# Reading the interface of a minibinder for esterase YqiA

The target is esterase YqiA from Gammaproteobacteria: MPVLLIYIHGFNSSPLSLKAQQMQQWCEIHRPDIKLEVPRLACYPAAAAAQLNALVDRYKGDYRIGLVGSSLGGYLSAWLNSQHGFPAVVINPAVKPYELLADYLGPQKNPYTGEQYLLETHHMDELKALDTESITHPESMWLLQQEGDEVLDYRQAVAKYQGCKQTVEAGGDHAFVGFERYPAEIIQFLGL

The starting design is a 63-residue minibinder: MKKQLTEEEFEELFKEAGVDVKKAKKFYRIYKRNPGFDSENIKEILRETLPSGSFLIFFLLAF

Predicted complex (target, then binder):
């Protein structure tokens, strides 16, 4: 059965982000047999979820699917894991993004693409609708976390992913410094 | 290869906004490690967000 990796980027991010590029470059060199999808997600949560649903519908049944998600992409990966059971690695994942982003409503601009959009309270409702109360397939989830994350409280992620495989590193930051150490082990964990 | 802002240019944006330049060093480190950022977009974002204190969005830019 052919294998598909979906890399799910975070808020105000894109396929141009460093970790997305590092994962893509690693796969091109070491595992060109892996089909890699790095969708450019819509800026709004319901639209991004619809894009991911369409991508899954396109390949489910024909591919063994694994997920990698960073920050908000980690939140979305947990949502897809709950719906389909796809194994996932989540990197400094958001846990309650609807609480965090509620402080940043208003005009936004994506630093990679220049896309301008308006973040509003109903988009927090869209995020909340995707929330997973617990991890239903803990054997299929791996938390990659750095304690130095200055954006998210890492203890929320450690608590949410209790029972899952966890790698919690002292120091670091929200970007996950030194991510290039992990692609090989990620692919092995995902069973791809 | 896209042209990234220099540390001096980045610090100047903080000075223009009246924000402590020492904070600029932390954010520059994150910015520098993300070559996919567009320099003009970053200038516009910093000019819009630093005066209001909304610069937390830059911690999210690393993803």
């Amino acid at each position: 059965m052919p294998v598909l990796l979906i890399y799910i980027h975070g808020f105000n991010s894109s396929p141009l982000s460093l970790k997305a590029q590092q994962m893509q470059q690693w796969c091109e060199i070491h595992r060109p047999d892996i089909k890699l999808e790095v969708p450019r997600l819509a800026c709004y949560p319901a639209a991004a979820a619809a894009q991911l649903n369409a991508l899954v519908d396109r390949y489910k049944g024909d591919y063994r699917i694994g997920l990698v998600g960073s920050s908000l992409g980690g939140y979305l990966s947990a949502w897809l894991n709950s719906q389909h059971g796809f194994p996932a690695v989540v990197i400094n994942p958001a846990v309650k993004p609807y609480e965090l982003l509620a402080d940043y409503l208003g005009p936004q601009k994506n630093p990679y693409t220049g896309e301008q959009y308006l973040l509003e309270t109903h988009h927090m409702d869209e995020l909340k609708a995707l929330d997973t109360e617990s991890i239903t397939h803990p054997e299929s989830m791996w938390l990659l976390q750095q304690e130095g994350d200055e954006v998210l409280d890492y203890r929320q992620a450690v608590a949410k992913y209790q029972g899952c495989k966890q790698t919690v590193e002292a120091g670091g930051d929200h970007a996950f410094v030194g991510f290039e150490r992990y692609p090989a082990e990620i692919i092995q964990f995902l069973g791809l | 290869m896209k042209k990234q802002l220099t540390e001096e240019e980045f610090e100047e944006l903080f000075k223009e906004a009246g924000v402590d330049v020492k904070k600029a060093k932390k954010f520059y480190r994150i910015y520098k490690r993300n070559p996919g950022f567009d320099s003009e977009n970053i200038k516009e974002i910093l000019r819009e967000t630093l005066p209001s204190g909304s610069f937390l969005i830059f911690f999210l830019l690393a993803f």

At the outset, the binder's helix 3 and the loop before it lie against target Lys109, Pro111 and Tyr112. Its helix 2 meets the target's acidic Glu150 and Asp173, while helix 4 and the C-terminus reach target Tyr104, Val151 and Ala175.

All structures and binding outcomes here are computed, and none has been tested experimentally. Each trial makes one or more swaps in the baseline, the best design so far.

## The loop before helix 3 and the C-terminus

Trial 1 makes F37D, and predicted engagement of the target falls sharply. Binder Phe37 rests against target Pro111 and Tyr112, whose rings suit a hydrophobic partner. The aspartate variant cannot be placed reliably, so its contacts are unknown, but a short, charged side chain is probably a poor match for that surface. Phe37 stays.

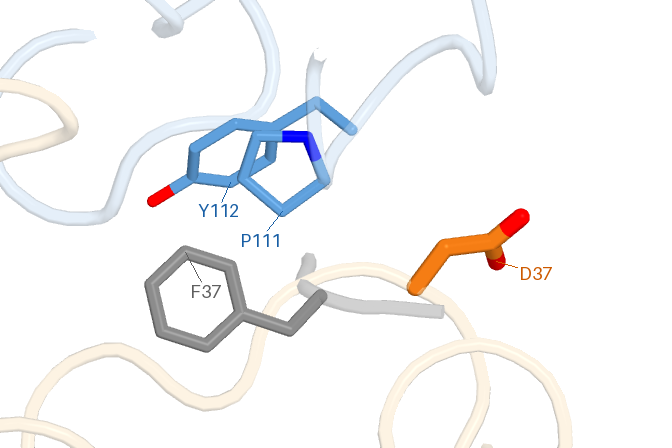
The F37D swap, with the old side chain in gray, the new one in orange, and target Pro111 and Tyr112 in blue. Only one of the repeated predictions is pictured each time, with dashes for its possible hydrogen bonds; the text counts only contacts that most of the models share.

Trial 2, F63H, has a predicted affinity similar to the baseline's. Like phenylalanine, histidine at the binder's C-terminus touches target Ala175. Its backbone adds a hydrogen bond to target Ser70, and binder Leu61 meets target Leu100. These extra contacts bring no clear benefit, and the swap is dropped.

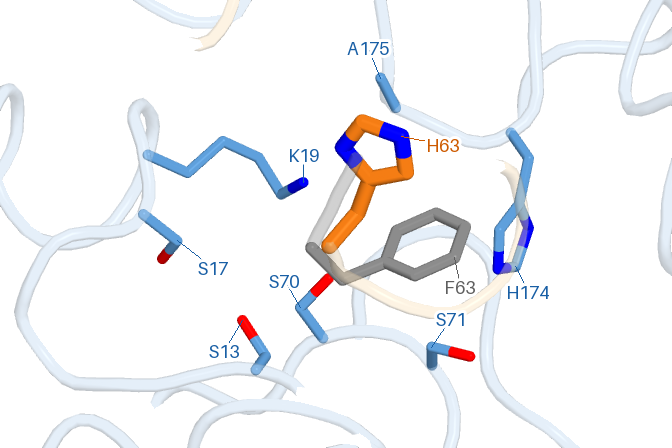
F63H among target residues including Lys19, Ser70, His174 and Ala175.

## Helices 3 and 4 and the end of the chain

In trial 3, N41V+L61M is predicted to bind better than the baseline. On binder helix 3, Val41 keeps the asparagine's contacts with target Lys109 and Pro111 and adds Gly114. On helix 4, Leu61 has no steady partner, whereas Met61 reaches target Phe11, Leu100, Leu101 and Val151. Binder Asn34 also meets target Tyr112, and binder Glu48 forms a salt bridge with target Lys109.

The longer, flexible methionine plausibly fits this hydrophobic cluster better, though the trial cannot divide the credit between the swaps. Both enter the baseline.

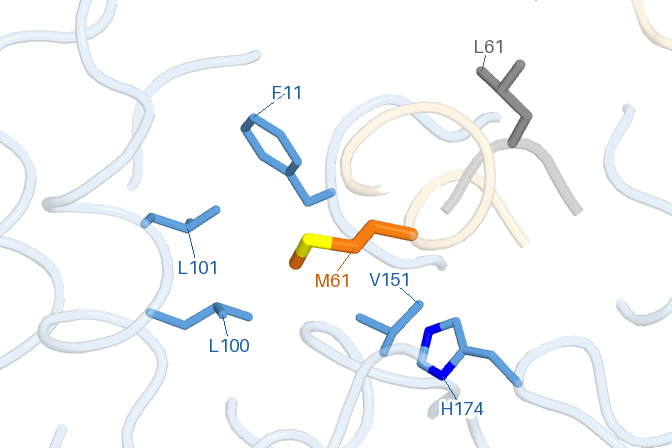
L61M, with the old binder laid onto the new pose, beside target Phe11, Leu100, Leu101, Val151 and His174.

Trial 4 makes F63V, and modelled engagement strengthens greatly. Binder Val63 keeps the backbone hydrogen bond to target Lys19 and the contact with Ala175, gives up the bond to Ser70, and now touches His174. Binder Lys26 loses a salt bridge to target Glu150, and binder Asn34 loses hydrogen bonds to target Leu18 and Tyr112. A gain despite these losses suggests that a compact side chain fits here much better than a ring. Val63 is carried forward.

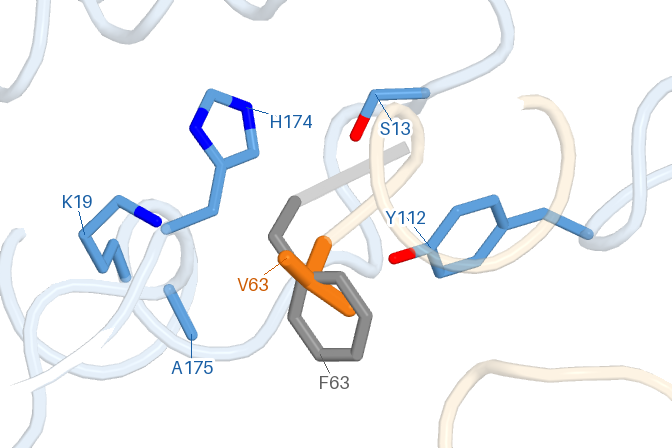
F63V with target Ser13, Lys19, Tyr112, His174 and Ala175.

Trial 5, F37L+F58Q, leaves computed affinity about level with the baseline. Binder Leu37 covers target Pro111 and Tyr112 as phenylalanine does, so an aromatic ring seems dispensable there. On binder helix 4, Gln58 retains the contact with target Gln108 and adds a hydrogen bond to the backbone of Pro107. Binder Val63 slips away from target His174. The baseline is unchanged.

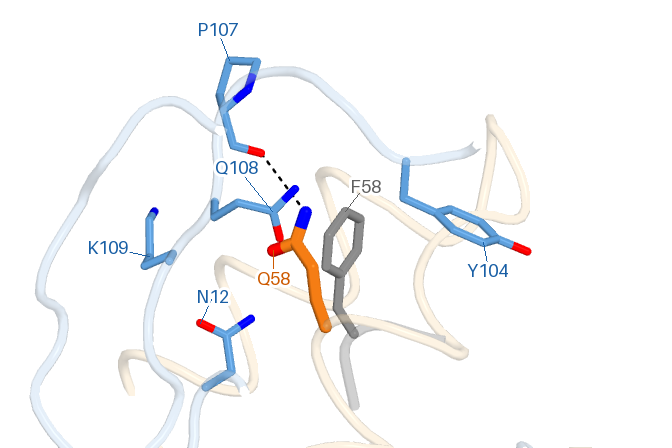
F58Q beside target Asn12, Tyr104, Pro107, Gln108 and Lys109.

In trial 6, F37L+L56K+F58Q is expected to bind better than the baseline. Binder Leu37 again covers the same rings, and Gln58 now bonds to the target backbone at Pro107 and Lys109. Where binder Leu56 has no steady contact, Lys56 touches target Val151 and bonds to the backbone of Glu150. Elsewhere on helix 4, Ser54 gains target Tyr104 and Ile57 gains target Phe11 and Leu100, while binder Leu60, Met61 and Val63 lose target Val151, Leu101 and His174, respectively.

Only L56K separates this variant from trial 5, so it makes the difference in this background, perhaps because lysine offers a long nonpolar stem with a hydrogen-bonding tip. All three swaps are kept.

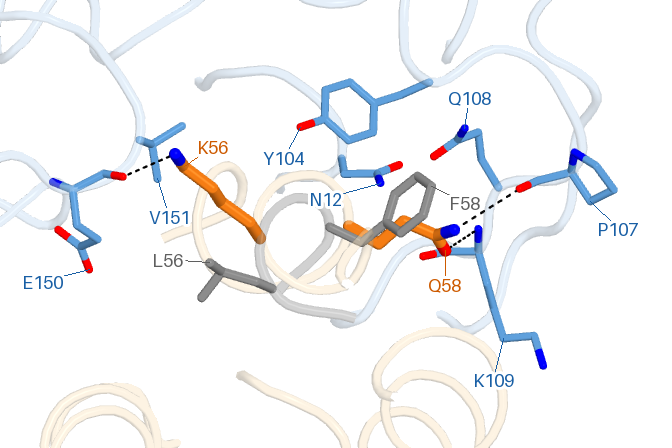
F58Q and L56K with target residues including Pro107, Gln108, Lys109, Glu150 and Val151.

## Helix 2, its adjoining loop and the C-terminal residues

Trial 7 makes R33N+L60A, and predicted engagement weakens. On binder helix 2, Arg33 forms a salt bridge with target Asp173, whereas the shorter, neutral Asn33 only grazes target Leu18. Binder Leu60 leans on target Glu150, but Ala60 scarcely reaches it or target Val151 and His174. Binder Lys26 gains a contact with Glu150. The lost charge pair, the reduced packing or both could be responsible, and neither swap is kept.

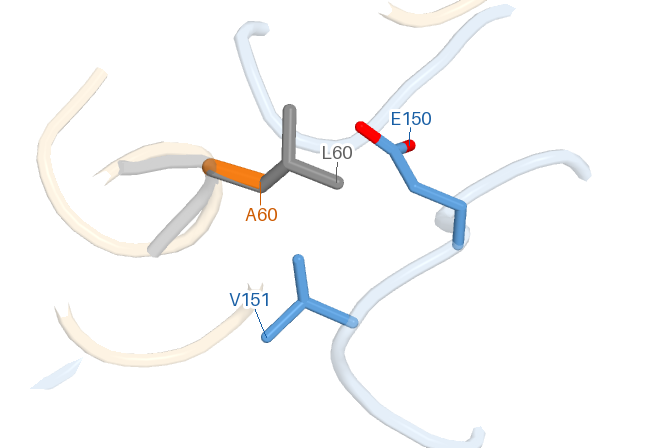
L60A beside target Glu150 and Val151.

Trial 8, N34E, gives a modelled affinity close to the baseline's. In the binder loop, Asn34 only brushes target Leu18 and Tyr112. Glu34 lies against Leu18 and hydrogen-bonds to its backbone and to Tyr112, while binder Ala62 loses its own backbone bond to Tyr112. The exchange may simply cancel out, and Asn34 stays.

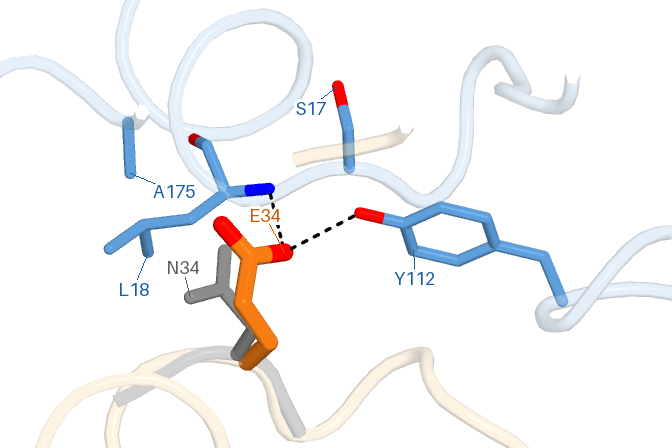
N34E with target Ser17, Leu18, Tyr112 and Ala175.

In trial 9, I30H+G36W+V63L is predicted to bind worse than the baseline. Binder Ile30 and Gly36 hardly reach the target. His30, on helix 2, bonds to target Glu150 and touches Asp173, and Trp36, in the loop, meets target Leu16. Binder Leu63 keeps valine's contacts. However, binder Ile57 loses target Phe11 and Leu101, and binder Gln58 loses its bond to target Pro107. Added bulk may unsettle helix 4, although no single swap can be blamed. All are dropped.

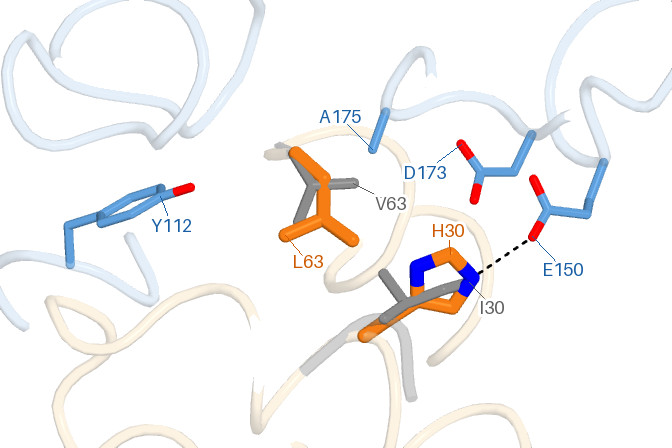
V63L and I30H with target Tyr112, Glu150, Asp173 and Ala175.

Trial 10 makes V63W, and computed engagement drops steeply. Binder Trp63 keeps target Lys19 and Ala175, adding a backbone bond to Ser70 and a contact with Tyr112. Binder Asn34 and Leu60 gain target Leu18 and Val151, respectively. Yet binder Ile57 again loses target Phe11 and Leu101, and binder Gln58 loses its bond to target Lys109. Together with trial 4, this suggests that a large terminal ring compromises the overall fit. Val63 stays.

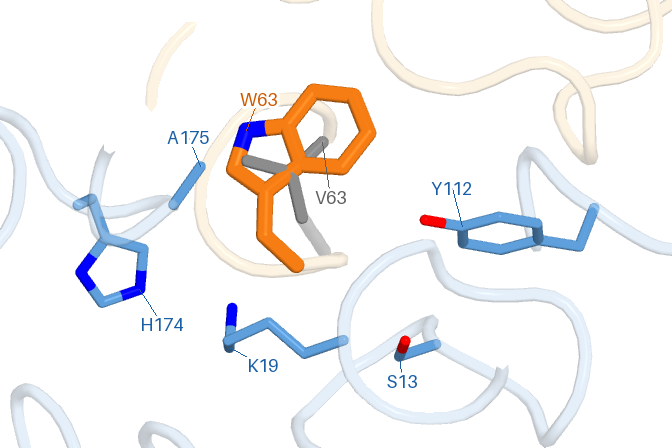
V63W with target Ser13, Lys19, Tyr112, His174 and Ala175.

## Around target Lys109 and the hydrophobic cluster

Trial 11, L37G+Q58W, has a far lower predicted affinity than the baseline. With no side chain, binder Gly37 makes only glancing contact with target Pro111 and Tyr112. Binder Trp58 rests on target Lys109 but lacks glutamine's bonds to the target backbone. Some packing appears elsewhere, but binder Ile57 loses target Leu101, and binder Met61 loses its backbone bond to target His174. Either swap could account for the decline, and both are discarded.

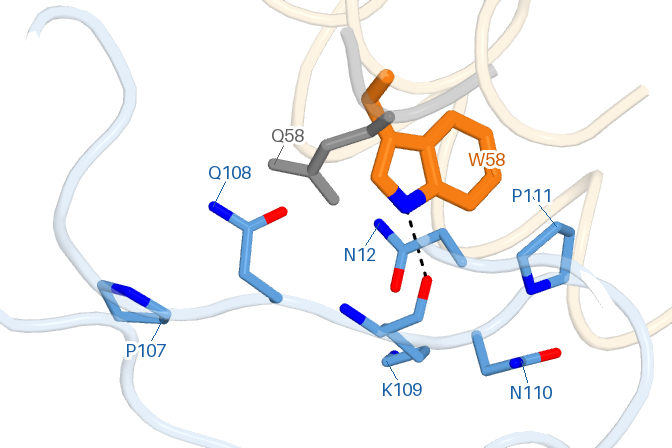
Q58W beside target Asn12 and the stretch from Pro107 to Pro111.

In trial 12, S39T is expected to bind about as well as the baseline. Neither serine nor threonine at this position on binder helix 3 holds a steady target contact, which probably explains the indifference. Binder Gln58 loses its bond to target Pro107 at no evident cost. Ser39 stays.

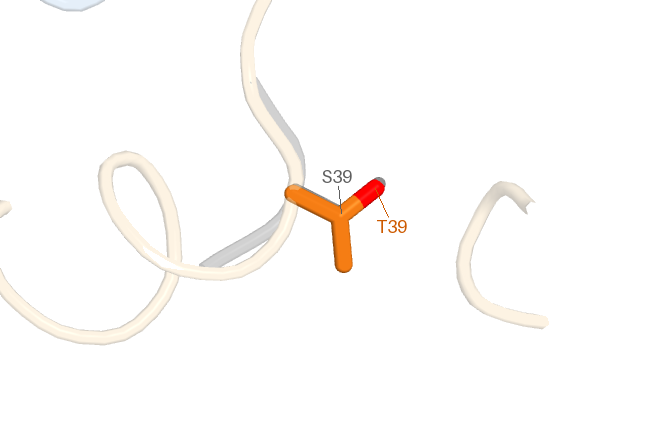
S39T, with no target residue near enough to be drawn.

Trial 13 makes E44H+M61E, and modelled engagement weakens greatly. On binder helix 3, His44 still touches target Lys109, but the salt bridges from Glu44 and Glu48 disappear. Binder Glu61 stays against target Phe11 and Val151 and bonds to Ser71, giving up Leu100 and the backbone bond to His174. Binder Ile57 also loses target Phe11 and Leu101. Burying a carboxylate among hydrophobic residues is usually costly, and the lost salt bridges may matter too, but the trial cannot separate these effects. Neither swap is kept.

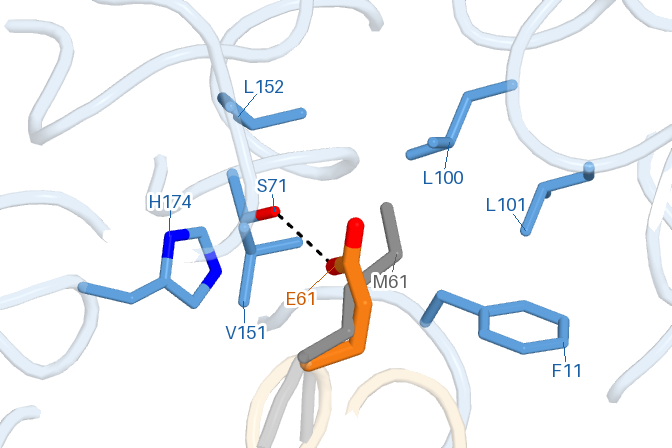
M61E among target residues including Phe11, Ser71, Leu100, Val151 and His174.

Trial 14, E48Q+I57L, has a lower computed affinity than the baseline. Neutral binder Gln48 only skims target Lys109, where glutamate forms a salt bridge. Binder Leu57 keeps target Phe11, Leu101 and Tyr104 but misses Leu100. Binder Leu60 gains target Val151, while binder Met61 loses its bond to target His174. The missing charge, the altered branching or both may be at fault, and the baseline stands.

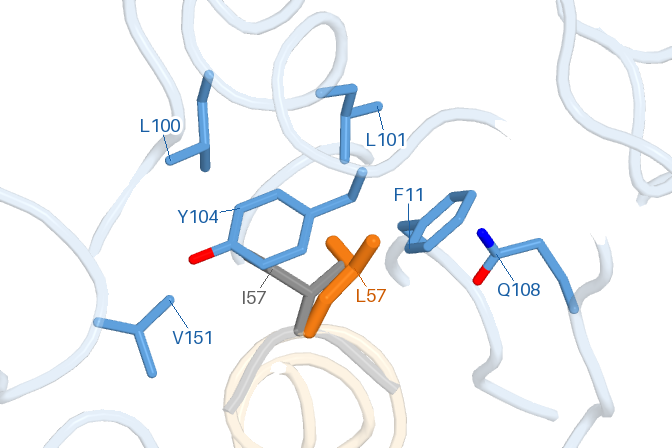
I57L with target residues including Phe11, Leu100, Leu101 and Tyr104.

## The target loops at Leu16 and Val151

In trial 15, G36S is predicted to bind about as well as the baseline. Binder Gly36 is barely within reach of target Leu16 and Tyr112, whereas Ser36 touches both and bonds to the Leu16 backbone. Binder Gln58 adds a backbone bond to target Asn12. New hydrogen bonds may do little more than replace those made with water. Gly36 stays.

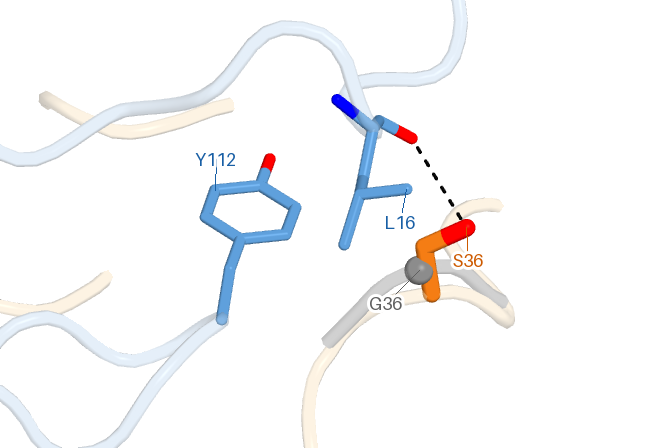
G36S beside target Leu16 and Tyr112.

Trial 16 makes L60V, and predicted engagement strengthens. On binder helix 4, Leu60 touches target Glu150, while Val60 meets both Glu150 and Val151. Binder Gln58 gains a backbone bond to target Asn12, and binder Ala62 settles against target Ser13. The Val151 and Asn12 contacts also appear in variants that bring no improvement, so they are an incomplete explanation. Valine may let the helix sit closer than leucine does while filling space that alanine leaves empty. The swap is kept.

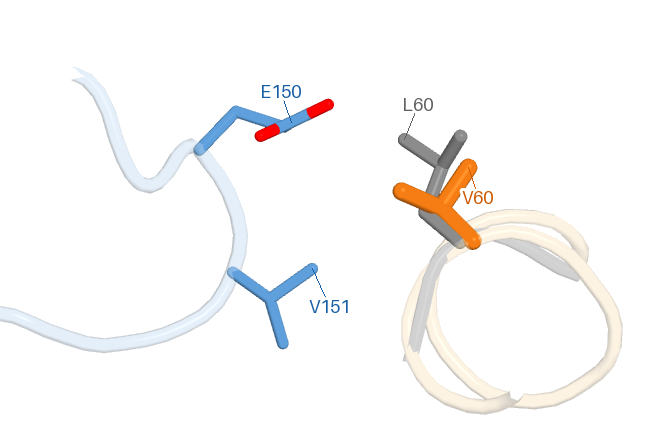
L60V beside target Glu150 and Val151.

## The whole interface

The best design carries F37L+N41V+L56K+F58Q+L60V+L61M+F63V. It is predicted to bind far better than the starting design, and its interface is modelled with confidence.

Its sequence is: MKKQLTEEEFEELFKEAGVDVKKAKKFYRIYKRNPGLDSEVIKEILRETLPSGSFKIQFVMAV

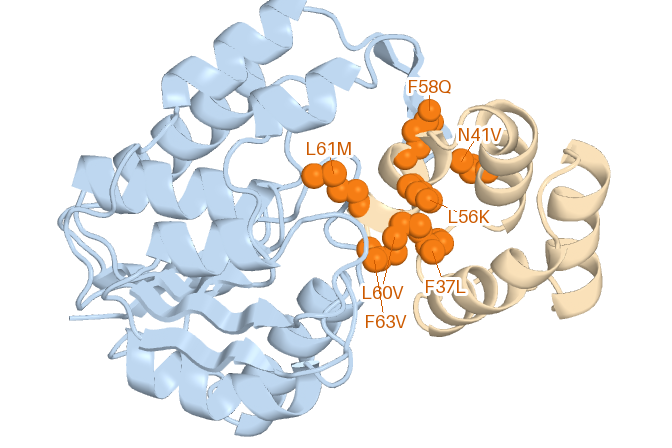
The final complex, with the target in pale blue, the binder in pale orange, and side chains that differ from the start as orange spheres.

The predictions favor a hydrophobic face on binder helix 4, with Ile57 and Met61 against the target cluster of Phe11, Leu100, Tyr104 and Val151. They favor compact valines at binder positions 60 and 63, each supported by a single swap. Binder Gln58 supplies hydrogen bonds to the target backbone, though its own benefit is never isolated. Binder Lys56 helps when introduced, but is not among the final model's steady contacts.

Over target Pro111 and Tyr112, the models favor leucine or phenylalanine at binder position 37, with binder Val41 and Ile45 also covering Pro111. They appear to favor matched charges as well, with binder Glu44 and Glu48 facing target Lys109 and binder Arg33 facing target Asp173, although that evidence comes from combined swaps.

The clearest things to avoid in the binder are aspartate at 37 and a large ring at 63. Combined swaps also caution against glycine at 37, tryptophan at 58 and glutamate at 61. Extra hydrogen bonds from loop positions 34 and 36 leave predicted binding about where it is.